Side-chain replacements in a nanobody against an ArsR family regulator

The starting design was a 113-residue nanobody (VHH) modelled against an ArsR family transcriptional regulator from Actinoplanes xinjiangensis. Every structure and outcome below is a computational prediction, and none comes from an assay. Residues are numbered sequentially along each chain, without an antibody numbering scheme.

Target sequence: MPELDTAFAALGDPVRRALVTRLSRGDATVGELAEPFGLTQQAISHHIGVLRRSGLIEQRREGTRRPCRLRVDRLSQLGTWIDEQRQAWDDRLDTLDRHLTDGETPR

Starting nanobody: QVQLQESGGGLVQAGGSLRLSCAASGNSFEIESIGWYRQAPGKEREFVAAIINGRYPNYADSVKGRFTISRDNAKNTVYLQMNSLKPEDTAVYYCASIVSDYWGQGTQVTVSS

Backbone model:
Amino acid sequence: MPELDTAFAALGDPVRRALVTRLSRGDATVGELAEPFGLTQQAISHHIGVLRRSGLIEQRREGTRRPCRLRVDRLSQLGTWIDEQRQAWDDRLDTLDRHLTDGETPR
Amino acid sequence: QVQLQESGGGLVQAGGSLRLSCAASGNSFEIESIGWYRQAPGKEREFVAAIINGRYPNYADSVKGRFTISRDNAKNTVYLQMNSLKPEDTAVYYCASIVSDYWGQGTQVTVSS
């Protein structure tokens, strides 16, 4: 997973997180993204470039349009890593609860 | 599901001030990035200002220095403080989620000369 750190770094920026949220609801061109965000097409293109290089989005020509699309498979990889860390904590807390319940209560 | 409700519009003389409010409820990711847009009769809707992720303001050139967007996180309410108003600012003002298609109903602002 050579790009896990690049994907998380890309999501460190608040504009890029908002772009990901927008794209989770559907594809959009750079022009369609620029006006709602109040940013220039150049600024949006820069953010899209960072997201594309990190593997979080893809962009392809569809006729005269070049829609941006969220790569759900890539986003799922990040989610899996997060869930694995959470599960490890939950398992540790369950083990601790068993030890506190089993091992004593002499009070 | 996002719900947005604008308030604070009205009639004001040129040079005056108004503060618009946008009360938001719903999914936190969709309501933390809110924009204000306006539409004058016979014109296309245009961007006015936005606050991205509850923190990062952005303004159209036509309103920079006169309008200030802010957010009260406790109330999930976004404000647009409009100073030095001009007749050209007359429009229906809408708030909307930047990241979704949820829009308020709009509030009329009329600036008389």

The nanobody lay across a helical stretch of the target, from P14 to R25, and a neighbouring patch where P36 and F37 lead into a loop. In CDR2, I52 packed on target V15, N53 and Y56 met target P14, and N58 hydrogen-bonded to the backbone of target F37 and G38. In CDR3, I98 covered target P36 and F37, V99 lay against target A18, T21 and R22, and S100 touched target R25, which also formed a salt bridge with E30 of CDR1. From the framework, Y37 packed on target P36 and hydrogen-bonded to its backbone, while F47 rested on target F37 and G38. All replacements below are in the nanobody.

The first variant was F29->W/N53->K/I98->L. F29 had only grazed target T21, N53 had packed on target P14 and hydrogen-bonded to its backbone, and I98 had covered target P36 and F37. The variant ranked far worse than the start, and no reliable binding arrangement emerged. Lysine may have been unwelcome near the target's arginines, and leucine branches differently from isoleucine, but the three effects could not be separated.

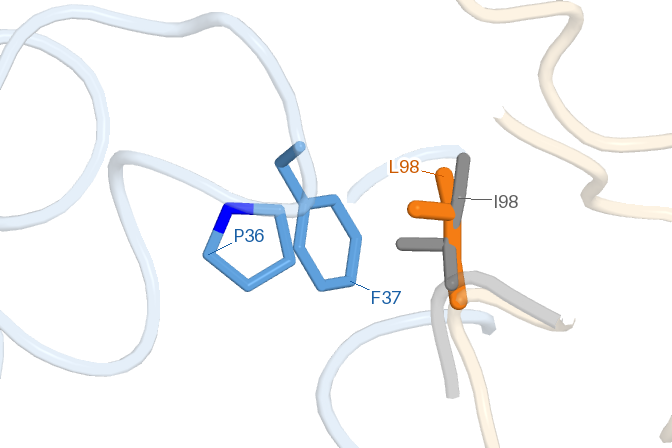
I98->L beside target P36 and F37, with the variant laid onto the earlier design's pose and, as in all close-ups, the old side chain gray, the new one orange and target residues blue. Only one of the repeated predictions is pictured each time, with dashes for its possible hydrogen bonds; the description keeps to bonds found in a majority of the models.

Next came N58->E/I98->F/Y102->F. N58 had bonded to the backbone of target F37 and G38, I98 had packed on target P36 and F37, and Y102 in CDR3 had no lasting contact. This combination underperformed badly in silico, leaving its placement on the target uncertain. Glutamate lacks the side-chain hydrogen-bond donor of asparagine, and phenylalanine might have crowded position 98. Either could have contributed.

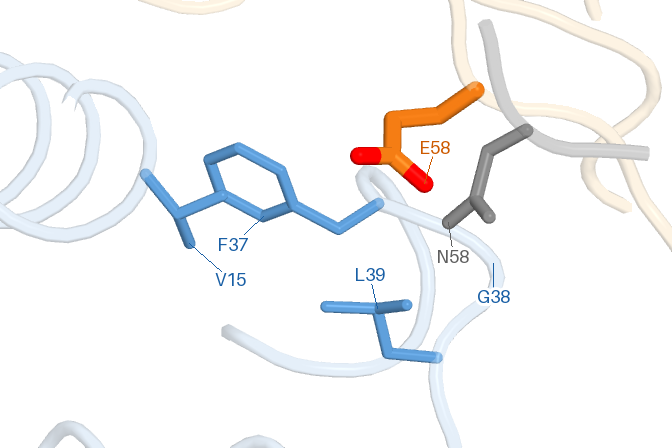
N58->E with target V15, F37, G38 and L39.

I52->R/I98->S/S100->V changed the residues that packed on target V15, on P36 and F37, and on R25, respectively. The result was expected to be a much weaker binder than the start, and it could not be positioned with confidence. Two hydrophobic side chains had given way to a charged one and a small polar one, both plausibly poor partners for these nonpolar patches.

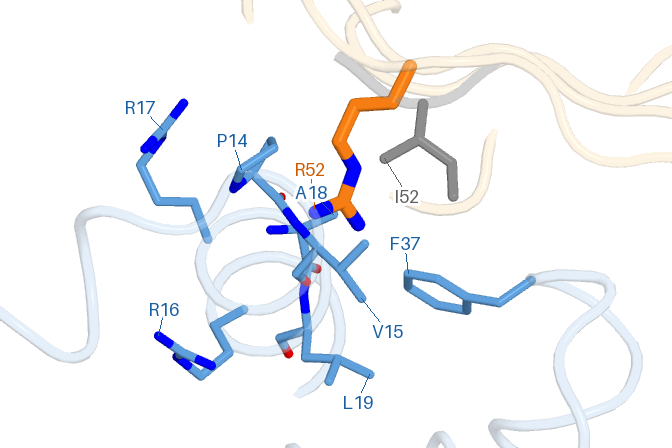
I52->R beside target P14 through L19 and F37, with the variant laid onto the earlier design's pose.

I52->V shortened the CDR2 side chain that packed on target V15. It ranked about level with the start, which remained the running best. Valine packed on target F37 instead, and the hydrogen bond from nanobody N53 to target P14 disappeared. A slightly smaller branched hydrophobe apparently served this spot equally well.

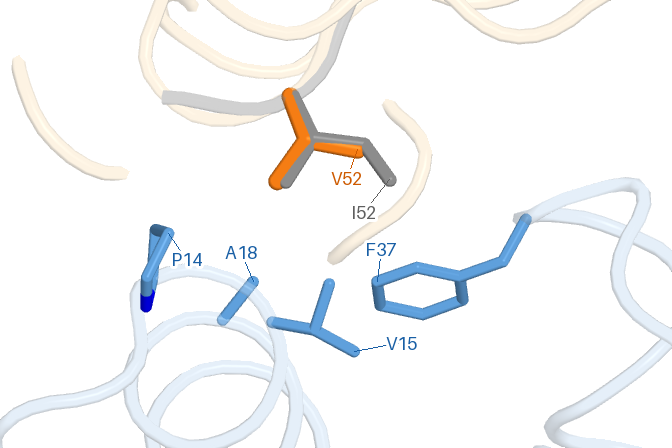
I52->V with target P14, V15, A18 and F37.

I52->M/N53->V altered adjacent CDR2 residues, one resting on target V15 and the other packing on and bonding to target P14. The pair ranked far below the running best and gave no dependable model of the complex. The N53 hydrogen bond had just proved dispensable, so its loss alone seemed an unlikely cause. The longer methionine, or a branched nonpolar residue at 53, may have fitted poorly.

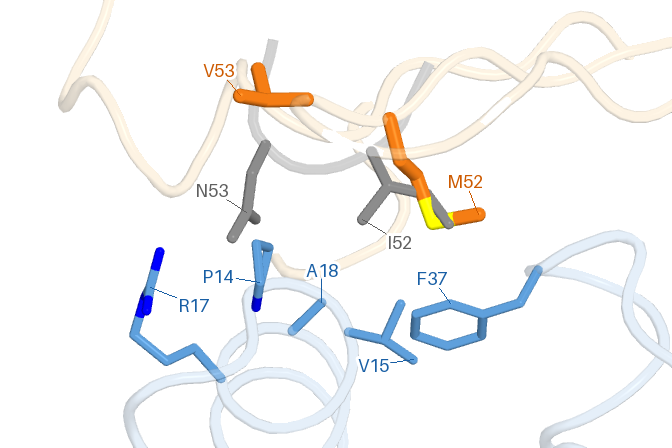
I52->M/N53->V with target P14, V15, R17, A18 and F37.

N58->F/Y102->T replaced the asparagine bonded to the backbone of target F37 and G38, along with a tyrosine that had no regular partner. The variant underperformed by a wide margin, and its docking was unresolved. Position 58 was the likelier source, since a phenyl ring cannot reproduce an amide's hydrogen bonds.

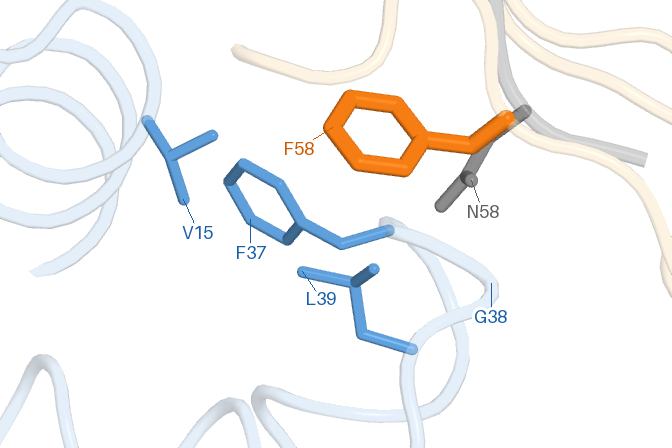
N58->F, from the variant that also carried Y102->T, with target V15, F37, G38 and L39.

N58->F was then tried alone, changing the same partner of the target's F37 and G38 backbone while keeping Y102. It too ranked far worse, without a credible pose. This replacement was therefore enough by itself to cause the drop. The exposed backbone at the end of the target helix probably called for a compact polar partner, although lost bonding and added bulk could not be told apart.

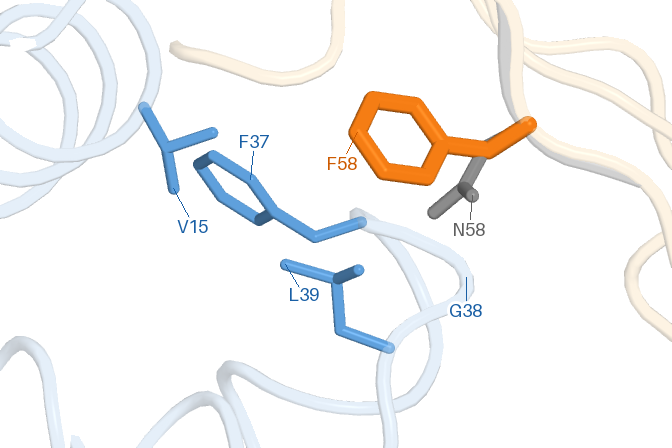
N58->F alone beside target V15, F37, G38 and L39, with the variant laid onto the earlier design's pose.

I52->M/N53->R/Y102->Q revisited the residues against target V15 and P14, together with the non-contacting Y102. Predicted binding was much weaker than for the running best, and the nanobody found no well-defined seat. Arginine at 53 would have brought positive charge close to target R17, but methionine at 52, shared with an earlier poor variant, was also a suspect.

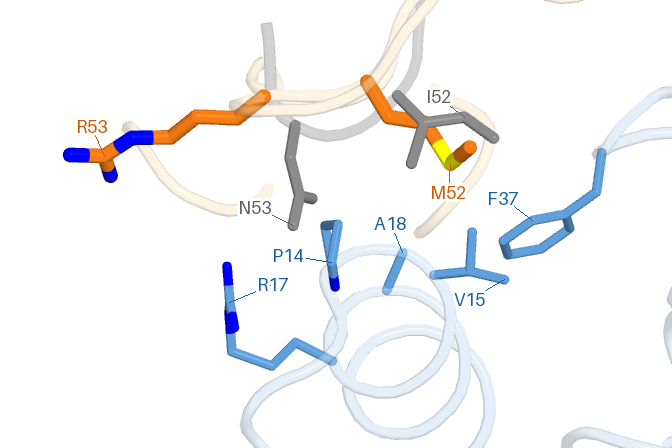
I52->M/N53->R beside target P14, V15, R17, A18 and F37, with the variant laid onto the earlier design's pose.

R55->E reversed the charge of a CDR2 residue that had no persistent contact with the target. It outperformed the start in silico and became the running best. Glutamate made no stable contact either, and the bond from nanobody N53 to target P14 was lost, so direct contacts did not explain the gain. Longer-range electrostatics might have, because this face of the target presents R17, R22 and R25.

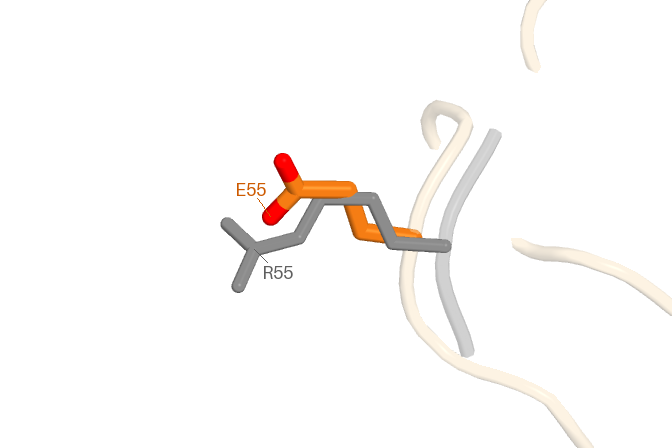
R55->E, with no target residue near enough to be drawn.

On that background, I98->V/S100->P changed the CDR3 residues lying on target P36 and F37 and on target R25. The variant ranked far worse. Both new residues kept those partners, but nanobody Y37 no longer packed on target P36, and V99 lost target A18. A smaller side chain at 98 or a proline constraint on the loop may have loosened the fit, though the contact changes did not establish the cause.

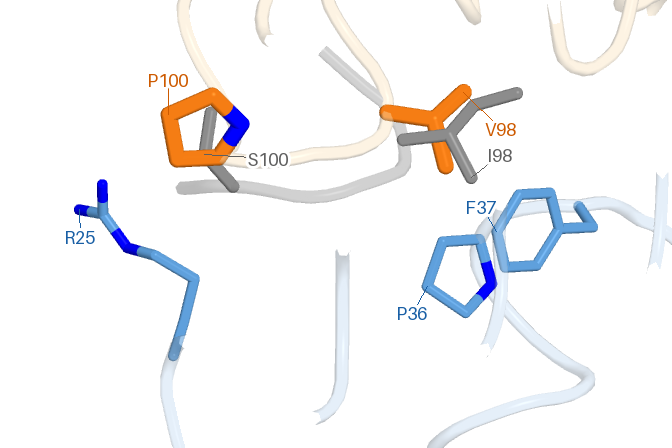
I98->V/S100->P with target R25, P36 and F37.

F29->N/N58->V/S100->Q combined changes at a marginal contact with target T21, the hydrogen bonds to the target's F37 and G38 backbone, and the contact with target R25. It was expected to be a far weaker binder than the running best, and its orientation could not be pinned down. Valine has no polar side-chain group, so the result was consistent with a need for asparagine at 58, without isolating it.

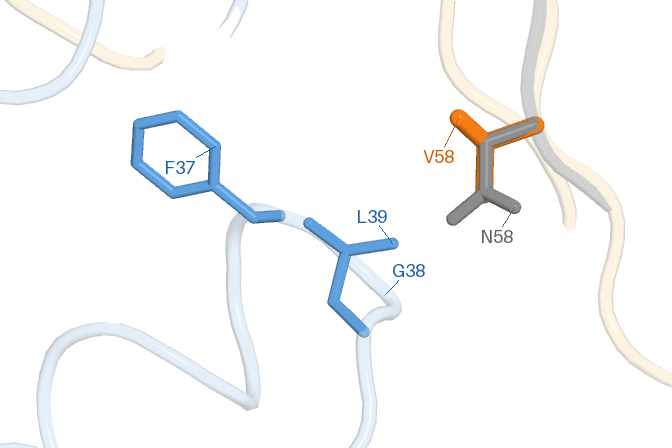
N58->V beside target F37, G38 and L39, with the variant laid onto the earlier design's pose.

E32->L/D101->G replaced acidic residues in CDR1 and CDR3, neither of which touched the target consistently. This variant underperformed the running best. The new residues also stayed clear of the target, while nanobody Y37 lost its packing on target P36. Removing negative charge may have reduced attraction to the basic surface, or glycine may have made CDR3 too flexible.

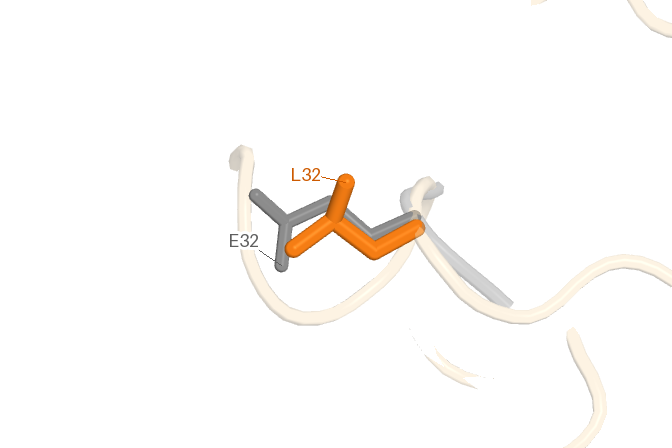
E32->L, with no target residue within drawing range.

I31->T put a polar side chain at a CDR1 position that had no sustained target contact. The ranking was essentially unchanged, and the replacement was not kept. Threonine gained no partner, while the salt bridge from nanobody E30 to target R25 dropped out, as did the packing of Y37 on target P36 and of V99 on target A18. The contacts did not account for the neutral outcome, and it cast doubt on those packing losses as explanations for the earlier declines.

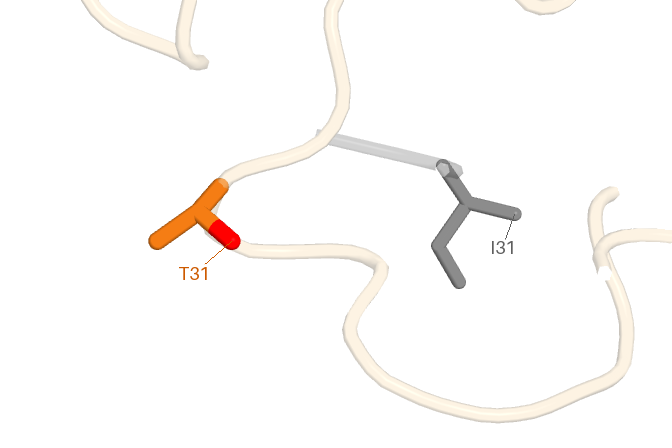
I31->T, with the old binder laid onto the new pose and no target residue close enough to draw.

F29->L/I98->W/V99->R involved the faint contact with target T21 and the CDR3 pair that covered target P36, F37, A18, T21 and R22. It ranked far worse than the running best, with no trustworthy binding geometry. Tryptophan may have been too large for the space beside target F37, and arginine at 99 would have faced target R22 with a like charge.

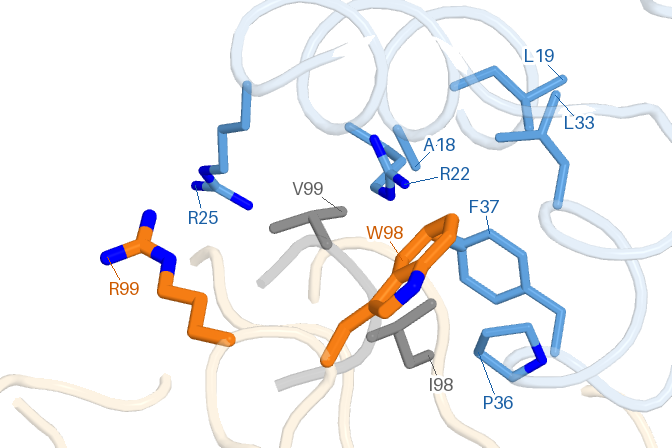
I98->W/V99->R with target A18, L19, R22, R25, L33, P36 and F37.

E30->D/N53->D shortened the acid paired with target R25 and placed a charge on the residue packing against target P14. The variant was expected to be a stronger binder and became the running best, with R55->E retained. D30 preserved the salt bridge to target R25, while D53 kept its packing and added a salt bridge to target R17. In this design nanobody E55 also reached target P14 and R17. The acidic pair around R17 was the likeliest source of the gain, and it fitted the poor showing of variants with lysine, arginine or valine at 53, although neither replacement was tested alone.

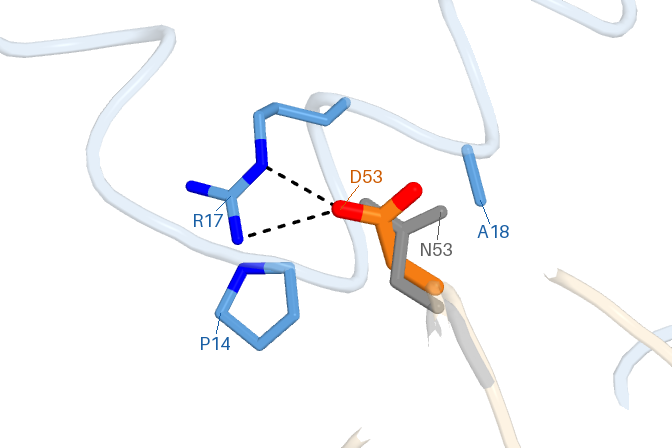
N53->D with target P14, R17 and A18.

I52->R/E55->I/V99->I was built on that design. I52 now packed on target V15 and F37, E55 packed on target P14 and paired with R17, and V99 lay against target A18, T21 and R22. The variant underperformed heavily, and no convincing complex was obtained. It had removed a salt bridge, put a positive charge against a hydrophobic patch and added bulk against the helix, any of which could have mattered.

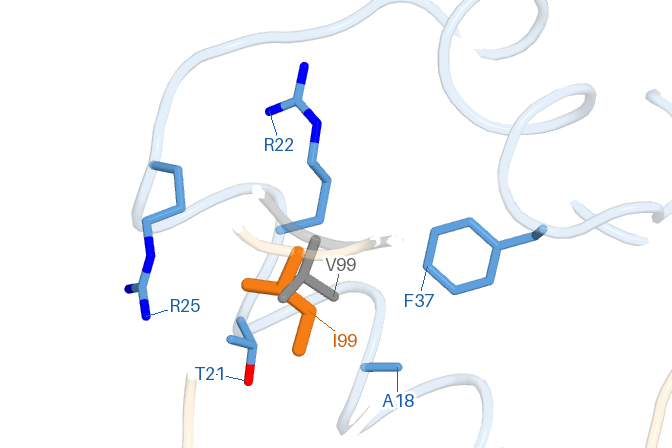
V99->I beside target A18, T21, R22, R25 and F37, with the variant laid onto the earlier design's pose.

S100->R lengthened a CDR3 residue that by now only brushed target R25. It ranked worse than the running best. The arginine did pack on R25, but that brought like charges together, and repulsion probably outweighed the added contact.

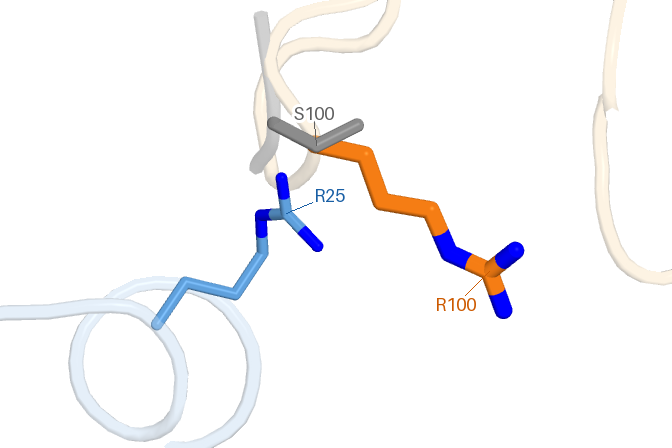
S100->R with target R25.

F29->A/I31->T trimmed a ring that skimmed target T21 and R25 and again changed the non-contacting I31. The variant performed about as well in silico as the running best and was not carried forward. Alanine kept the same slight contacts, and threonine had no steady partner. The aromatic ring at 29 seemed to contribute little.

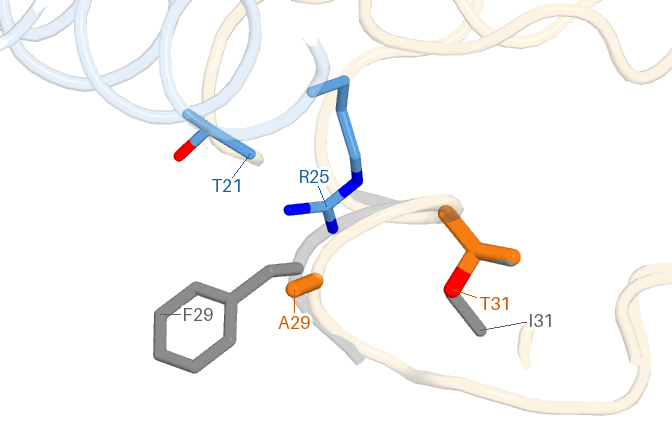
F29->A/I31->T with target T21 and R25.

S28->P/S33->T/P57->L changed two CDR1 serines and a CDR2 proline. Only S33 had reached the target, with a glancing contact to A18. The variant ranked better and became the running best. T33 lightly touched target F37 as well as A18, while P28 and L57 formed no lasting contacts. The threonine methyl may have filled a small gap, or the proline changes may have favored suitable loop shapes, but such slight contact changes did not explain the gain.

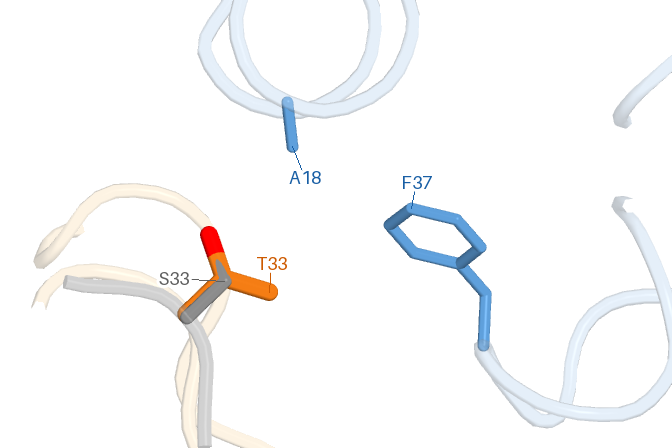
S33->T with target A18 and F37.

That variant was the best overall, carrying S28->P/E30->D/S33->T/N53->D/R55->E/P57->L. It ranked far better than the start, and its predicted interface was of moderate confidence.

Final nanobody: QVQLQESGGGLVQAGGSLRLSCAASGNPFDIETIGWYRQAPGKEREFVAAIIDGEYLNYADSVKGRFTISRDNAKNTVYLQMNSLKPEDTAVYYCASIVSDYWGQGTQVTVSS

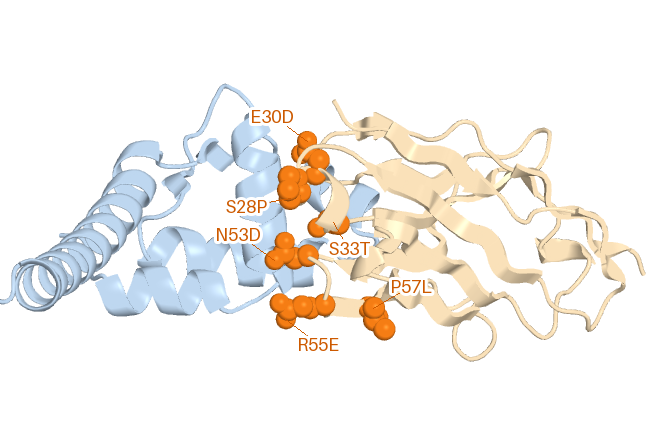
The whole final complex, with the target pale blue, the nanobody pale orange and side chains that differ from the start shown as orange spheres.

Against this target, the predictions favored a hydrophobic center flanked by acidic side chains. In the center, nanobody I52 packed on target V15 and F37, with valine tolerated there, while I98 covered target P36 and F37 and V99 lay on target A18, T21 and R22. Nanobody Y56 added packing on target P14 and V15, and F47 on target F37 and G38. Nanobody N58 supplied a small amide for the backbone of target F37 and G38, and Y37 bonded to that of target P36. On the flanks, nanobody D53 and E55 paired with target R17, and D30 with target R25. Positions 29 and 31 accepted smaller residues.

The predictions disfavored positive charge near the target's arginines, most clearly at nanobody positions 55 and 100, and the exchange of N58 for a bulky nonpolar residue. They also argued for keeping compact branched hydrophobes at 52, 98 and 99, and isoleucine in particular at 98. Every variant that altered 98 or 99 ranked far worse, though always with other replacements present.